# Mutating an antibody Fv against a ThiamineS protein

The target is a ThiamineS protein from Eubacteriales: MQIKIKVTGLLTEYFPVGKGILPLHIEKPLTIKEILKLIPLSHELVMTVLVNGQRQDLSYIPPDEAEIVLISPLAGG

The starting Fv, with its heavy chain (HC) and light chain (LC) each numbered sequentially: VH: EVQLVQSGAEVKKPGSSVKVSCKASGGSFRKYQYSWVRQAPGQGLEWMGAIFLILRSENYAQKFQGRVTITADESTSTAYMELSSLRSEDTAVYYCARARKRNSVFEYWGQGTLVTVSS VL: NFMLTQPHSVSESPGKTVTISCTRSSGNIGDYYVQWYQQRPGSAPTTVIYEDTKRPSGVPDRFSGSIDSSSNSASLTISGLKTEDEADYYCQSYDSNYATIIFGGGTKLTVL

Predicted starting complex, target first:
Amino acid sequence: MQIKIKVTGLLTEYFPVGKGILPLHIEKPLTIKEILKLIPLSHELVMTVLVNGQRQDLSYIPPDEAEIVLISPLAGG
Amino acid sequence: EVQLVQSGAEVKKPGSSVKVSCKASGGSFRKYQYSWVRQAPGQGLEWMGAIFLILRSENYAQKFQGRVTITADESTSTAYMELSSLRSEDTAVYYCARARKRNSVFEYWGQGTLVTVSS
Amino acid sequence: NFMLTQPHSVSESPGKTVTISCTRSSGNIGDYYVQWYQQRPGSAPTTVIYEDTKRPSGVPDRFSGSIDSSSNSASLTISGLKTEDEADYYCQSYDSNYATIIFGGGTKLTVL
């Protein structure tokens, strides 16, 4: 299944994503917590998770083709 | 004006470890990604891993997971790559490279450090 | 993981045009930025194209990059070839499933 991860704000300057979106292929449904372990971003920098525009917790299992937005309090530099 | 200056060439025995340094100058150290890329004689470029200081994370190519450790010392503006359990096929030039954003272009490269692994 | 496949070598005469291909084995080439690096013997690589088509300052406009989604490939095109263009060329993209950077195998350009 395919999911897409997007970061917002100043994090977009540093997070290693494709053209603003990180597409991930996963072989089975995973929780947000499990998905966050697949990306090079400290979980301490994630304040809020949106799935298809709705706030979700770490136990939520996103559907196929979900857009996951990670919101961080990270200040730019 | 940005420079990445690496430590000197090393000759190592199989089974040992090597730690290569990369000192950055001419800019803010912590807001950049520092990658390590190696090149065996006559071969292509191979990405080993990176440290993302602002993201507080490290990431490694699967081939090197468990053998490579990438660290940084902000007080000296220096990144490090340590490769353990060396074998003859680890003989290569090791480059550090700096990227600004989103795993994009490596704008600056160090001069390279030859590591020779021989018995 | 995916692979980026480049021809081992290409050659062309001065003043002519050469195109170096970079074919992605899985995933869509257009979903990720492609960079191109030039490496002369004994030197570190330098960037000639970034973000698919952009040239860094100081890179002549005879270097161009392109993406072809139908063949799932990127291309580096060098027009008006000069002998100084003789080098190894590497494409580079991103593997989202392992959050890693992948280089193509490299292409030796000979200018005859």
């Amino acid at each position: 299944m395919q999911i897409k991860i997007k970061v917002t704000g100043l994090l977009t300057e540093y997070f290693p994503v494709g053209k603003g979106i990180l597409p991930l292929h996963i072989e089975k449904p995973l929780t947000i917590k499990e998905i966050l372990k697949l990306i090079p971003l400290s979980h301490e920098l994630v304040m809020t998770v949106l799935v298809n525009g709705q706030r979700q917790d770490l136990s939520y299992i996103p559907p196929d083709e979900a857009e996951i937005v990670l919101i961080s309090p990270l200040a730019g530099g | 004006e940005v420079q990445l200056v690496q430590s000197g060439a090393e000759v190592k025995k199989p089974g040992s470890s090597v730690k290569v340094s990369c000192k950055a100058s001419g800019g803010s150290f912590r807001k950049y990604q520092y990658s390590w890329v190696r090149q065996a004689p006559g071969q292509g470029l191979e990405w080993m891993g990176a440290i993302f200081l602002i993201l507080r994370s490290e990431n490694y190519a699967q081939k090197f997971q468990g053998r490579v450790t990438i660290t940084a010392d902000e007080s000296t503006s220096t990144a490090y790559m340590e490769l353990s359990s060396l074998r003859s096929e680890d003989t290569a030039v090791y480059y550090c490279a700096r990227a600004r954003k989103r795993n994009s272009v490596f704008e600056y490269w160090g001069q390279g450090t030859l590591v020779t692994v021989s018995s | 993981n995916f692979m980026l496949t480049q021809p081992h070598s290409v050659s062309e005469s001065p003043g002519k045009t050469v195109t170096i291909s970079c074919t992605r084995s899985s995933g869509n080439i257009g979903d990720y930025y492609v960079q191109w690096y030039q490496q002369r013997p004994g030197s570190a690589p330098t960037t000639v194209i970034y973000e698919d088509t952009k040239r860094p300052s100081g890179v002549p406009d005879r270097f161009s990059g392109s993406i072809d989604s139908s063949s799932n490939s990127a291309s580096l095109t060098i027009s008006g070839l000069k002998t100084e263009d003789e080098a190894d060329y590497y494409c580079q993209s991103y593997d989202s499933n392992y959050a890693t950077i992948i280089f193509g195998g490299g292409t030796k350009l000979t200018v005859l």

All structures and outcomes below are computed predictions that have not been verified by experiment.

## 1. HC R56Y

The mutation HC R56Y, in CDR-H2, is predicted to make the Fv bind worse. It exchanges a positive charge for an aromatic ring, but neither version can be placed reliably on the target, so no contact explains the result. The starting sequence remains the working design.

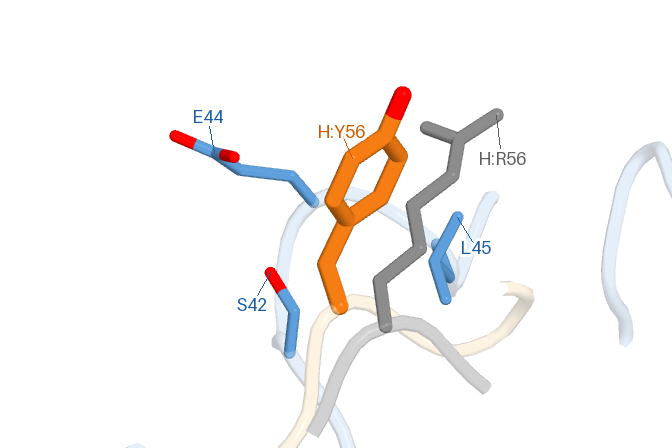
HC R56Y, with the old side chain in gray, the new one in orange, and target Ser42, Glu44 and Leu45 in blue. Each close-up shows one of several predicted models, with close polar atoms joined by dashes; the description keeps to bonds found in a majority of the models.

## 2. LC S96L

With LC S96L, in CDR-L3, the Fv is predicted to bind worse. Leucine adds hydrophobic surface, but the position of the Fv stays uncertain, and we cannot tell what that surface meets. The mutant is set aside.

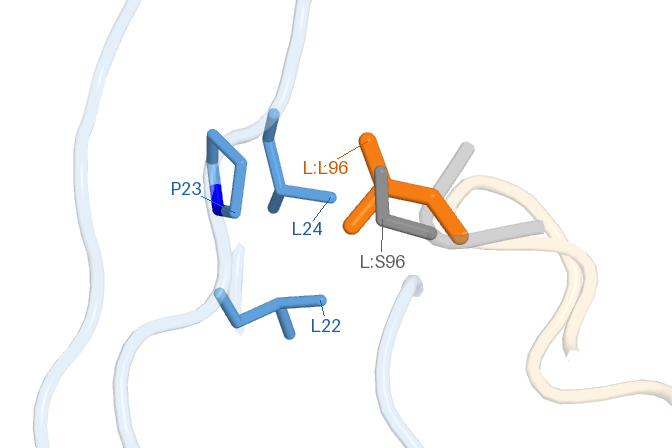
LC S96L beside target Leu22, Pro23 and Leu24.

## 3. HC I54W/R102W and LC Y94L

This mutant combines HC I54W/R102W with LC Y94L and is predicted to bind worse. Bulky rings enter CDR-H2 and CDR-H3 while CDR-L3 loses one. No dependable binding mode emerges, so the loss cannot be traced to any one mutation, and none is kept.

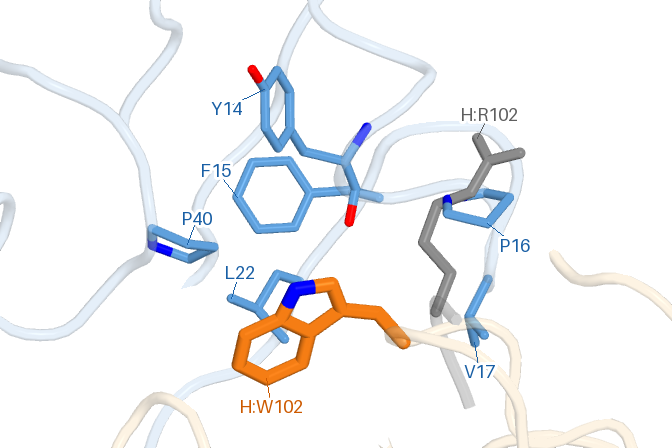
HC R102W near target Tyr14, Phe15, Pro16 and Pro40, with the old binder laid onto the new pose.

## 4. HC N103L and LC Y32D/S96T

Together, HC N103L and LC Y32D/S96T give an Fv that is predicted to bind worse. CDR-H3 becomes more hydrophobic, CDR-L1 trades a ring for a negative charge, and CDR-L3 gains a methyl group. The complex is still too uncertain to interpret, and the working design is unchanged.

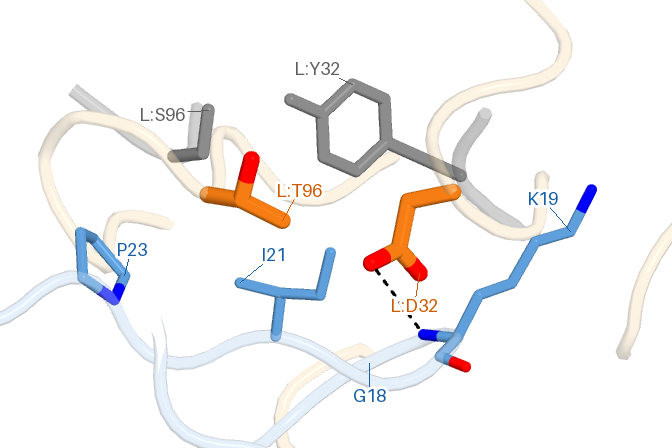
LC Y32D/S96T near target Gly18, Lys19, Ile21 and Pro23, with the old binder laid onto the new pose.

## 5. HC R102L

The single mutant HC R102L is predicted to bind better. With arginine at this CDR-H3 position, the Fv had no well-defined place on the target. Now HC Leu102 rests against target Phe15 and Pro40, and its backbone forms a hydrogen bond with the backbone of target Tyr14.

Phenylalanine and proline offer a nonpolar surface, which probably suits leucine better than a charged group that is costly to remove from water. Tryptophan here did not settle the complex in mutant 3, although it came with other mutations. HC R102L enters the working design.

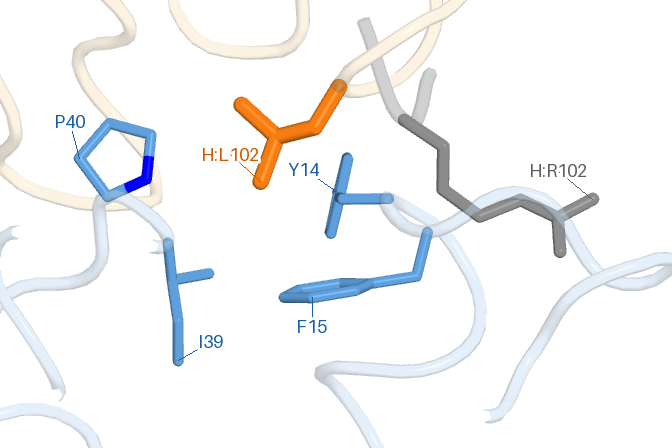
HC R102L among target Tyr14, Phe15, Ile39 and Pro40, with the old binder laid onto the new pose.

## 6. HC K31R

HC K31R, in CDR-H1, leaves predicted binding about the same. The lysine lies against target Tyr14. Arginine keeps that contact, adds a hydrogen bond to the same residue and forms a salt bridge with target Glu13.

Polar interactions must compete with water, and fixing a flexible side chain costs entropy, which may be why these additions bring no net gain. The working design keeps HC Lys31.

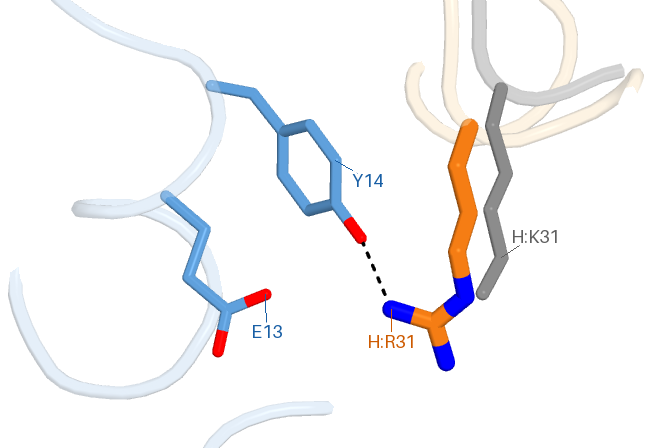
HC K31R beside target Glu13 and Tyr14.

## 7. LC D52G/S96L/A99G

Carrying LC D52G/S96L/A99G, the Fv is predicted to bind better. LC Ser96 only grazed target Pro23, Leu24 and His25, whereas leucine nestles against target Ile5, Leu22 and Ile39. LC position 52, in CDR-L2, makes no lasting contact before or after. LC Ala99 brushed target Leu38, and glycine brushes Leu38 and Pro40. Elsewhere, HC Lys101 gains contact with target Pro16, and LC Tyr98 with target Leu38.

Covering a hydrophobic patch with leucine is a plausible source of the gain, but the glycines may contribute. Recall that LC S96L alone was unfavorable in mutant 2. Its value therefore seems to depend on context, perhaps on HC Leu102 or the new glycines. All three mutations are carried forward.

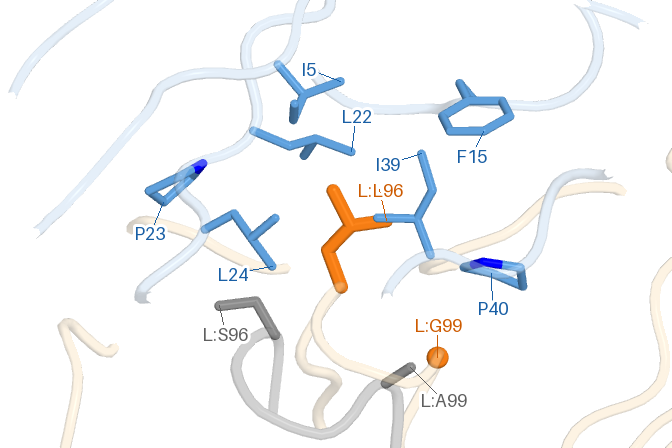
LC S96L/A99G with target Ile5, Leu22, Leu24, Ile39 and Pro40.

## 8. HC F52D/N103S and LC L96I

When HC F52D/N103S is combined with LC L96I, the mutant is predicted to bind far worse. In the working design, HC Phe52 lies against target Tyr14, HC Asn103 against target Pro16, and LC Leu96 against target Ile5, Leu22 and Ile39. The mutant no longer has a trustworthy binding mode.

Replacing an aromatic contact with a carboxylate is a likely cost, and β-branched isoleucine may fit differently from leucine. The individual effects cannot be separated, and the set is discarded.

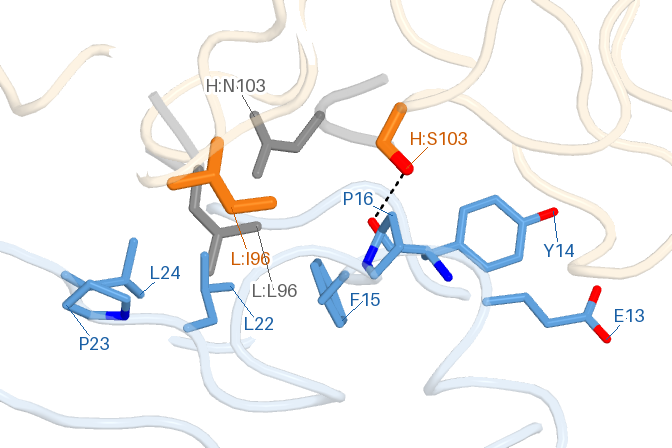
LC L96I and HC N103S with target Tyr14, Phe15, Pro16, Leu22 and Leu24.

## 9. HC S57R

HC S57R, in CDR-H2, yields an Fv that is predicted to bind far worse. The serine sits against target Pro40 and hydrogen-bonds to its backbone. With arginine, the Fv can no longer be positioned with any certainty. A site so close to the target's main chain probably lacks room for a long, charged side chain. HC Ser57 stays.

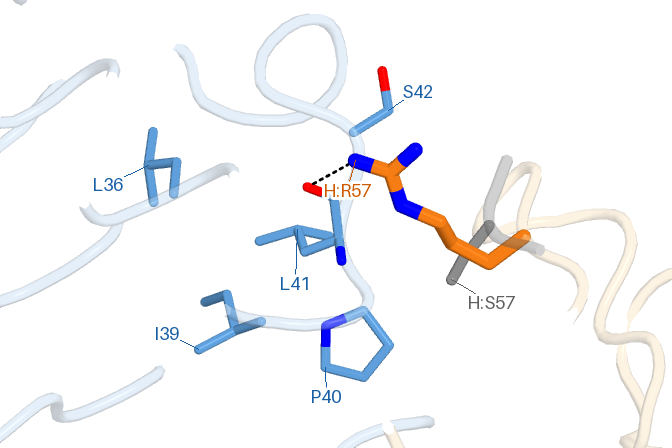
HC S57R near target Ile39, Pro40, Leu41 and Ser42.

## 10. HC N103G

The CDR-H3 mutant HC N103G is predicted to bind far better. Asparagine touched target Pro16, while glycine makes no persistent contact at all. The new contacts lie elsewhere: HC Lys101 shifts from target Pro16 to Phe15, the backbone of LC Gly30 hydrogen-bonds to target Lys19, and LC Tyr33 settles against that same lysine.

Removing the side chain may relieve crowding or permit a backbone shape that lets neighboring loops seat more closely. A residue can thus touch the target and still hinder the overall fit. HC N103G joins the working design.

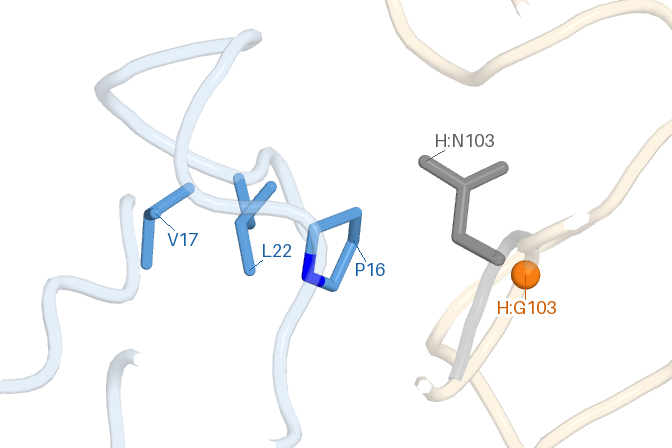
HC N103G near target Pro16, Val17 and Leu22.

## 11. HC Q33E

Predicted binding with HC Q33E, in CDR-H1, is essentially unchanged. Neither glutamine nor glutamate engages the target steadily. Other contacts shuffle: HC Lys31 meets target Tyr14, HC Asn59 meets target Pro40, and LC Leu96 trades target Leu24 for Pro40. These shifts appear to be minor or to cancel, and the mutation is not adopted.

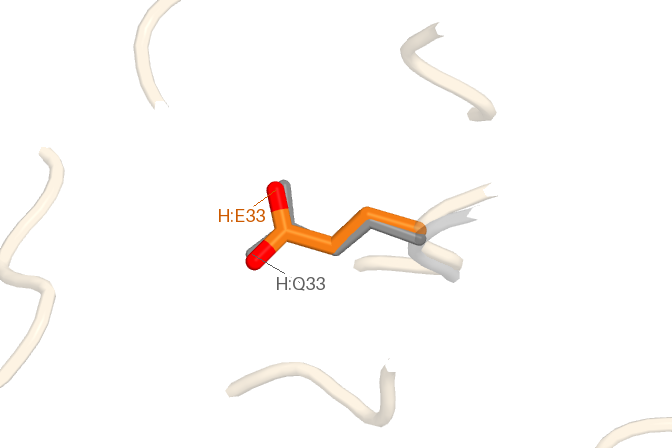
HC Q33E, with no target residue close enough to be drawn.

## 12. LC Y32W

With LC Y32W, in CDR-L1, the Fv is predicted to bind worse. Tyrosine lies across target Leu22 and Pro23 and hydrogen-bonds to the Pro23 backbone. Tryptophan keeps the nonpolar contacts and reaches target Pro16, but the hydrogen bond disappears. LC Leu96 also loses touch with target Leu24.

Because mutant 11 tolerates losing that Leu24 contact, the missing hydrogen bond or the larger ring is the likelier cause. LC Tyr32 is retained.

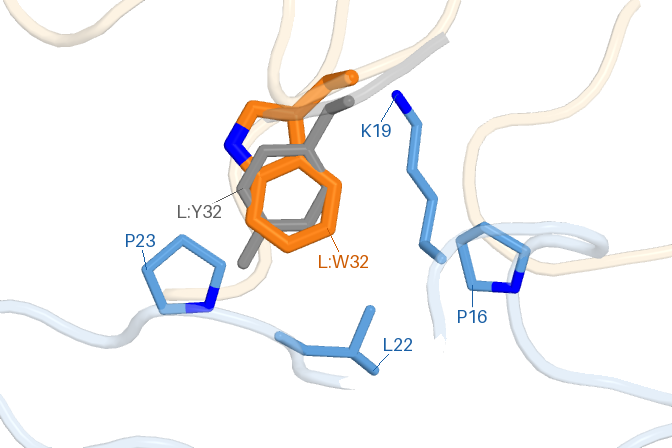
LC Y32W with target Pro16, Lys19, Leu22 and Pro23.

## 13. HC R100K

The mutant HC R100K is predicted to bind about as well as the working design. Both side chains at this CDR-H3 position are positive, and both only skim target Glu13 and Tyr14, so little changes at the interface. Arginine stays.

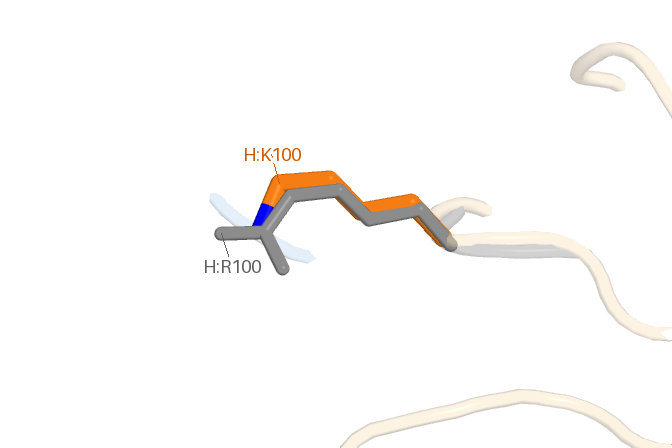
HC R100K, with no target residue near enough to appear.

## 14. LC V34L

LC V34L, in CDR-L1, makes no appreciable difference to predicted binding. Neither valine nor leucine holds a contact with the target, and the Fv seems to accommodate the extra carbon. The working design keeps valine.

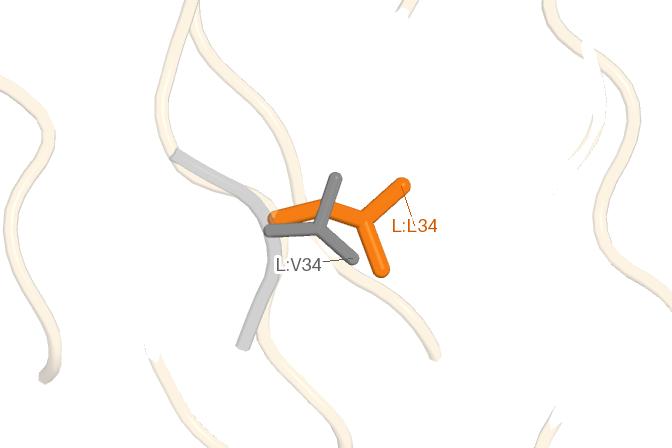
LC V34L, with no target residue within drawing range.

## 15. LC L96F

Introducing LC L96F gives a mutant that is predicted to bind far worse. In the working design, the leucine now fits among target Ile5, Phe15, Leu22, Leu24 and Ile39. Phenylalanine occupies much the same site, exchanging Leu24 for Pro40, a swap that was harmless in mutant 11.

The neighbors are more informative. LC Tyr32 loses contact with target Leu22, and LC Asn97 loses its hydrogen bond to the backbone of target His25. The rigid ring probably pushes these light-chain loops out of place, suggesting that shape matters here as well as hydrophobicity. LC Leu96 is kept.

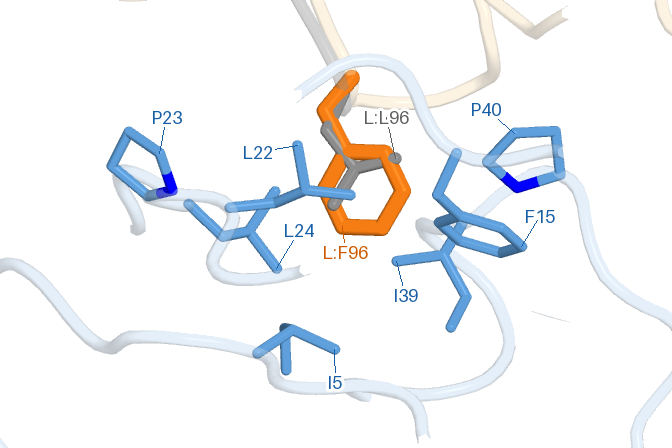
LC L96F among target Ile5, Phe15, Leu22, Leu24, Ile39 and Pro40.

## 16. HC I54F/K101R/L102W

The triple mutant HC I54F/K101R/L102W is predicted to bind worse. Locally, each new residue preserves its predecessor's contacts. HC Phe54 stays on target Tyr14 and also reaches Leu74. HC Arg101 remains against target Glu13, Tyr14 and Phe15, adding hydrogen bonds to the backbone of Thr12, Glu13 and Phe15. HC Trp102 keeps the backbone bond with target Tyr14 and covers Phe15 and Pro40.

Farther away, LC Tyr94 gains target Pro16, but HC Arg56 leaves target Leu45, and LC Tyr32 loses both its contact with target Leu22 and its bond to the Pro23 backbone. The combined bulk may shift the Fv enough to outweigh the local gains. No single mutation can be blamed, and none is carried forward.

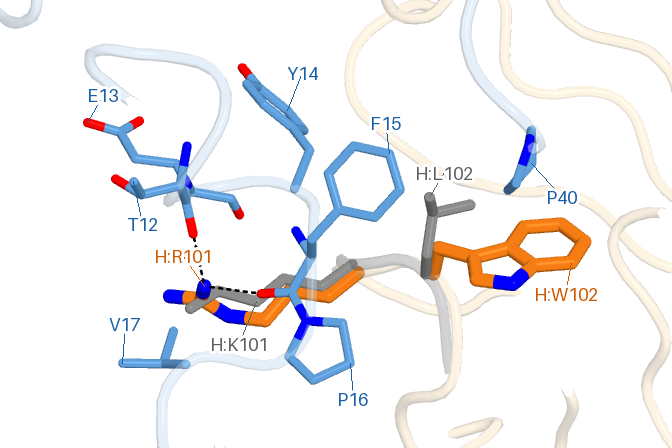
HC K101R/L102W with target Thr12, Glu13, Tyr14, Phe15 and Pro40.

## 17. HC S57M/K101Y and LC L96D

An Fv bearing HC S57M/K101Y and LC L96D is predicted to bind far worse. Before mutation, HC Ser57 bonds to the backbone of target Pro40, HC Lys101 lies along target Glu13 to Phe15, and LC Leu96 occupies the hydrophobic patch around target Leu22 and Ile39. Afterward, no reliable arrangement of the complex remains.

Burying aspartate in that patch should be costly, and methionine lacks serine's small size and hydroxyl. Either could contribute, as could the tyrosine. The working design is unchanged.

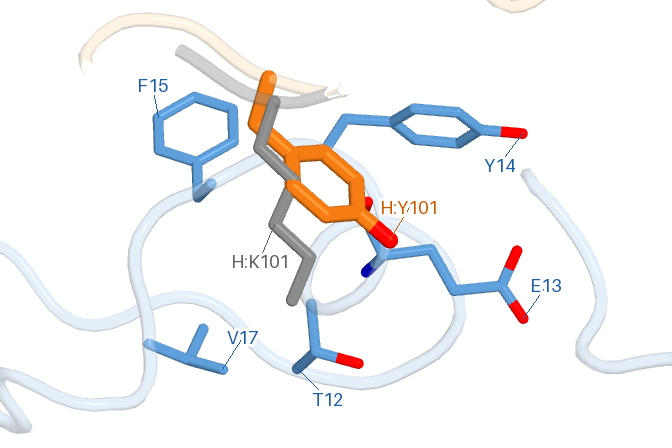
HC K101Y near target Thr12, Glu13, Tyr14 and Phe15, with the mutant laid onto the earlier design's pose.

## 18. LC G30E/Y33F/G99D

With LC G30E/Y33F/G99D, the Fv is predicted to bind far worse. The backbone of LC Gly30 bonded to target Lys19, whereas glutamate makes no stable contact. LC Tyr33 lay against target Pro16 and Lys19 and bonded to the Gly18 backbone; phenylalanine, lacking the hydroxyl, only grazes Pro16 and Gly18. LC Asp99 presses against target Pro40, which glycine merely brushed.

HC Leu102 gains target Pro16 and LC Leu96 gains target Pro40, but LC Tyr32 loses target Leu22. The hydrogen bonds from HC Ser57 to target Pro40 and from LC Tyr98 to target Leu38 also vanish. This widespread loss of hydrogen bonds probably underlies the result, though it cannot be assigned to one mutation. The set is rejected.

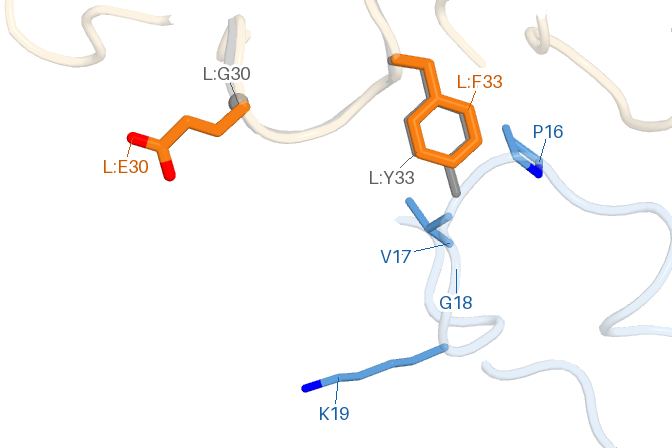
LC G30E/Y33F with target Pro16, Val17, Gly18 and Lys19.

## The final design and what the target favors

The best design is mutant 10, which carries HC R102L/N103G and LC D52G/S96L/A99G. It is predicted to bind far better than the starting Fv, and its interface is modelled with confidence.

Final sequence: VH: EVQLVQSGAEVKKPGSSVKVSCKASGGSFRKYQYSWVRQAPGQGLEWMGAIFLILRSENYAQKFQGRVTITADESTSTAYMELSSLRSEDTAVYYCARARKLGSVFEYWGQGTLVTVSS VL: NFMLTQPHSVSESPGKTVTISCTRSSGNIGDYYVQWYQQRPGSAPTTVIYEGTKRPSGVPDRFSGSIDSSSNSASLTISGLKTEDEADYYCQSYDLNYGTIIFGGGTKLTVL

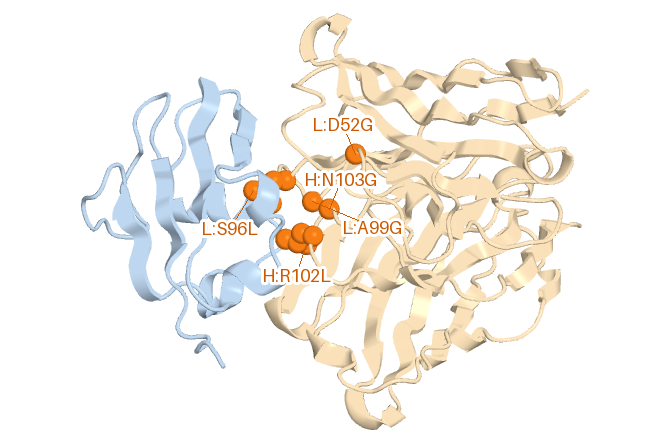
The whole final complex, with the target in pale blue, the binder in pale orange, and side chains that differ from the start as orange spheres.

The predictions favor medium-sized aliphatic side chains on the target's hydrophobic surface: HC Leu102 against target Phe15 and Pro40, and LC Leu96 among target Ile5, Phe15, Leu22, Leu24 and Ile39. HC Phe52, Ile54, Leu55 and Lys101 gather around target Tyr14, while HC Arg56 pairs with target Glu44 and leans on Leu45. Glycine is favored at HC position 103, apparently because it lets neighboring residues fit.

Around this core, the favored design forms hydrogen bonds to the target's backbone. A small polar residue suits HC position 57, next to target Pro40, and tyrosines suit LC positions 32 and 33, next to target Pro23 and Gly18. LC Asn97 bonds to target His25, and the main chains of HC Leu55, LC Tyr98 and LC Gly30 bond to target Ser42, Leu38 and Lys19, respectively.

The predictions argue against arginine at HC positions 57 and 102, phenylalanine at LC position 96 and tryptophan at LC position 32. Combined mutants also suggest, less directly, avoiding acidic residues at nonpolar contacts. Conservative swaps and an extra salt bridge at the rim bring little. Above all, new contacts are not expected to improve binding when they come at the expense of existing hydrogen bonds to the target's backbone.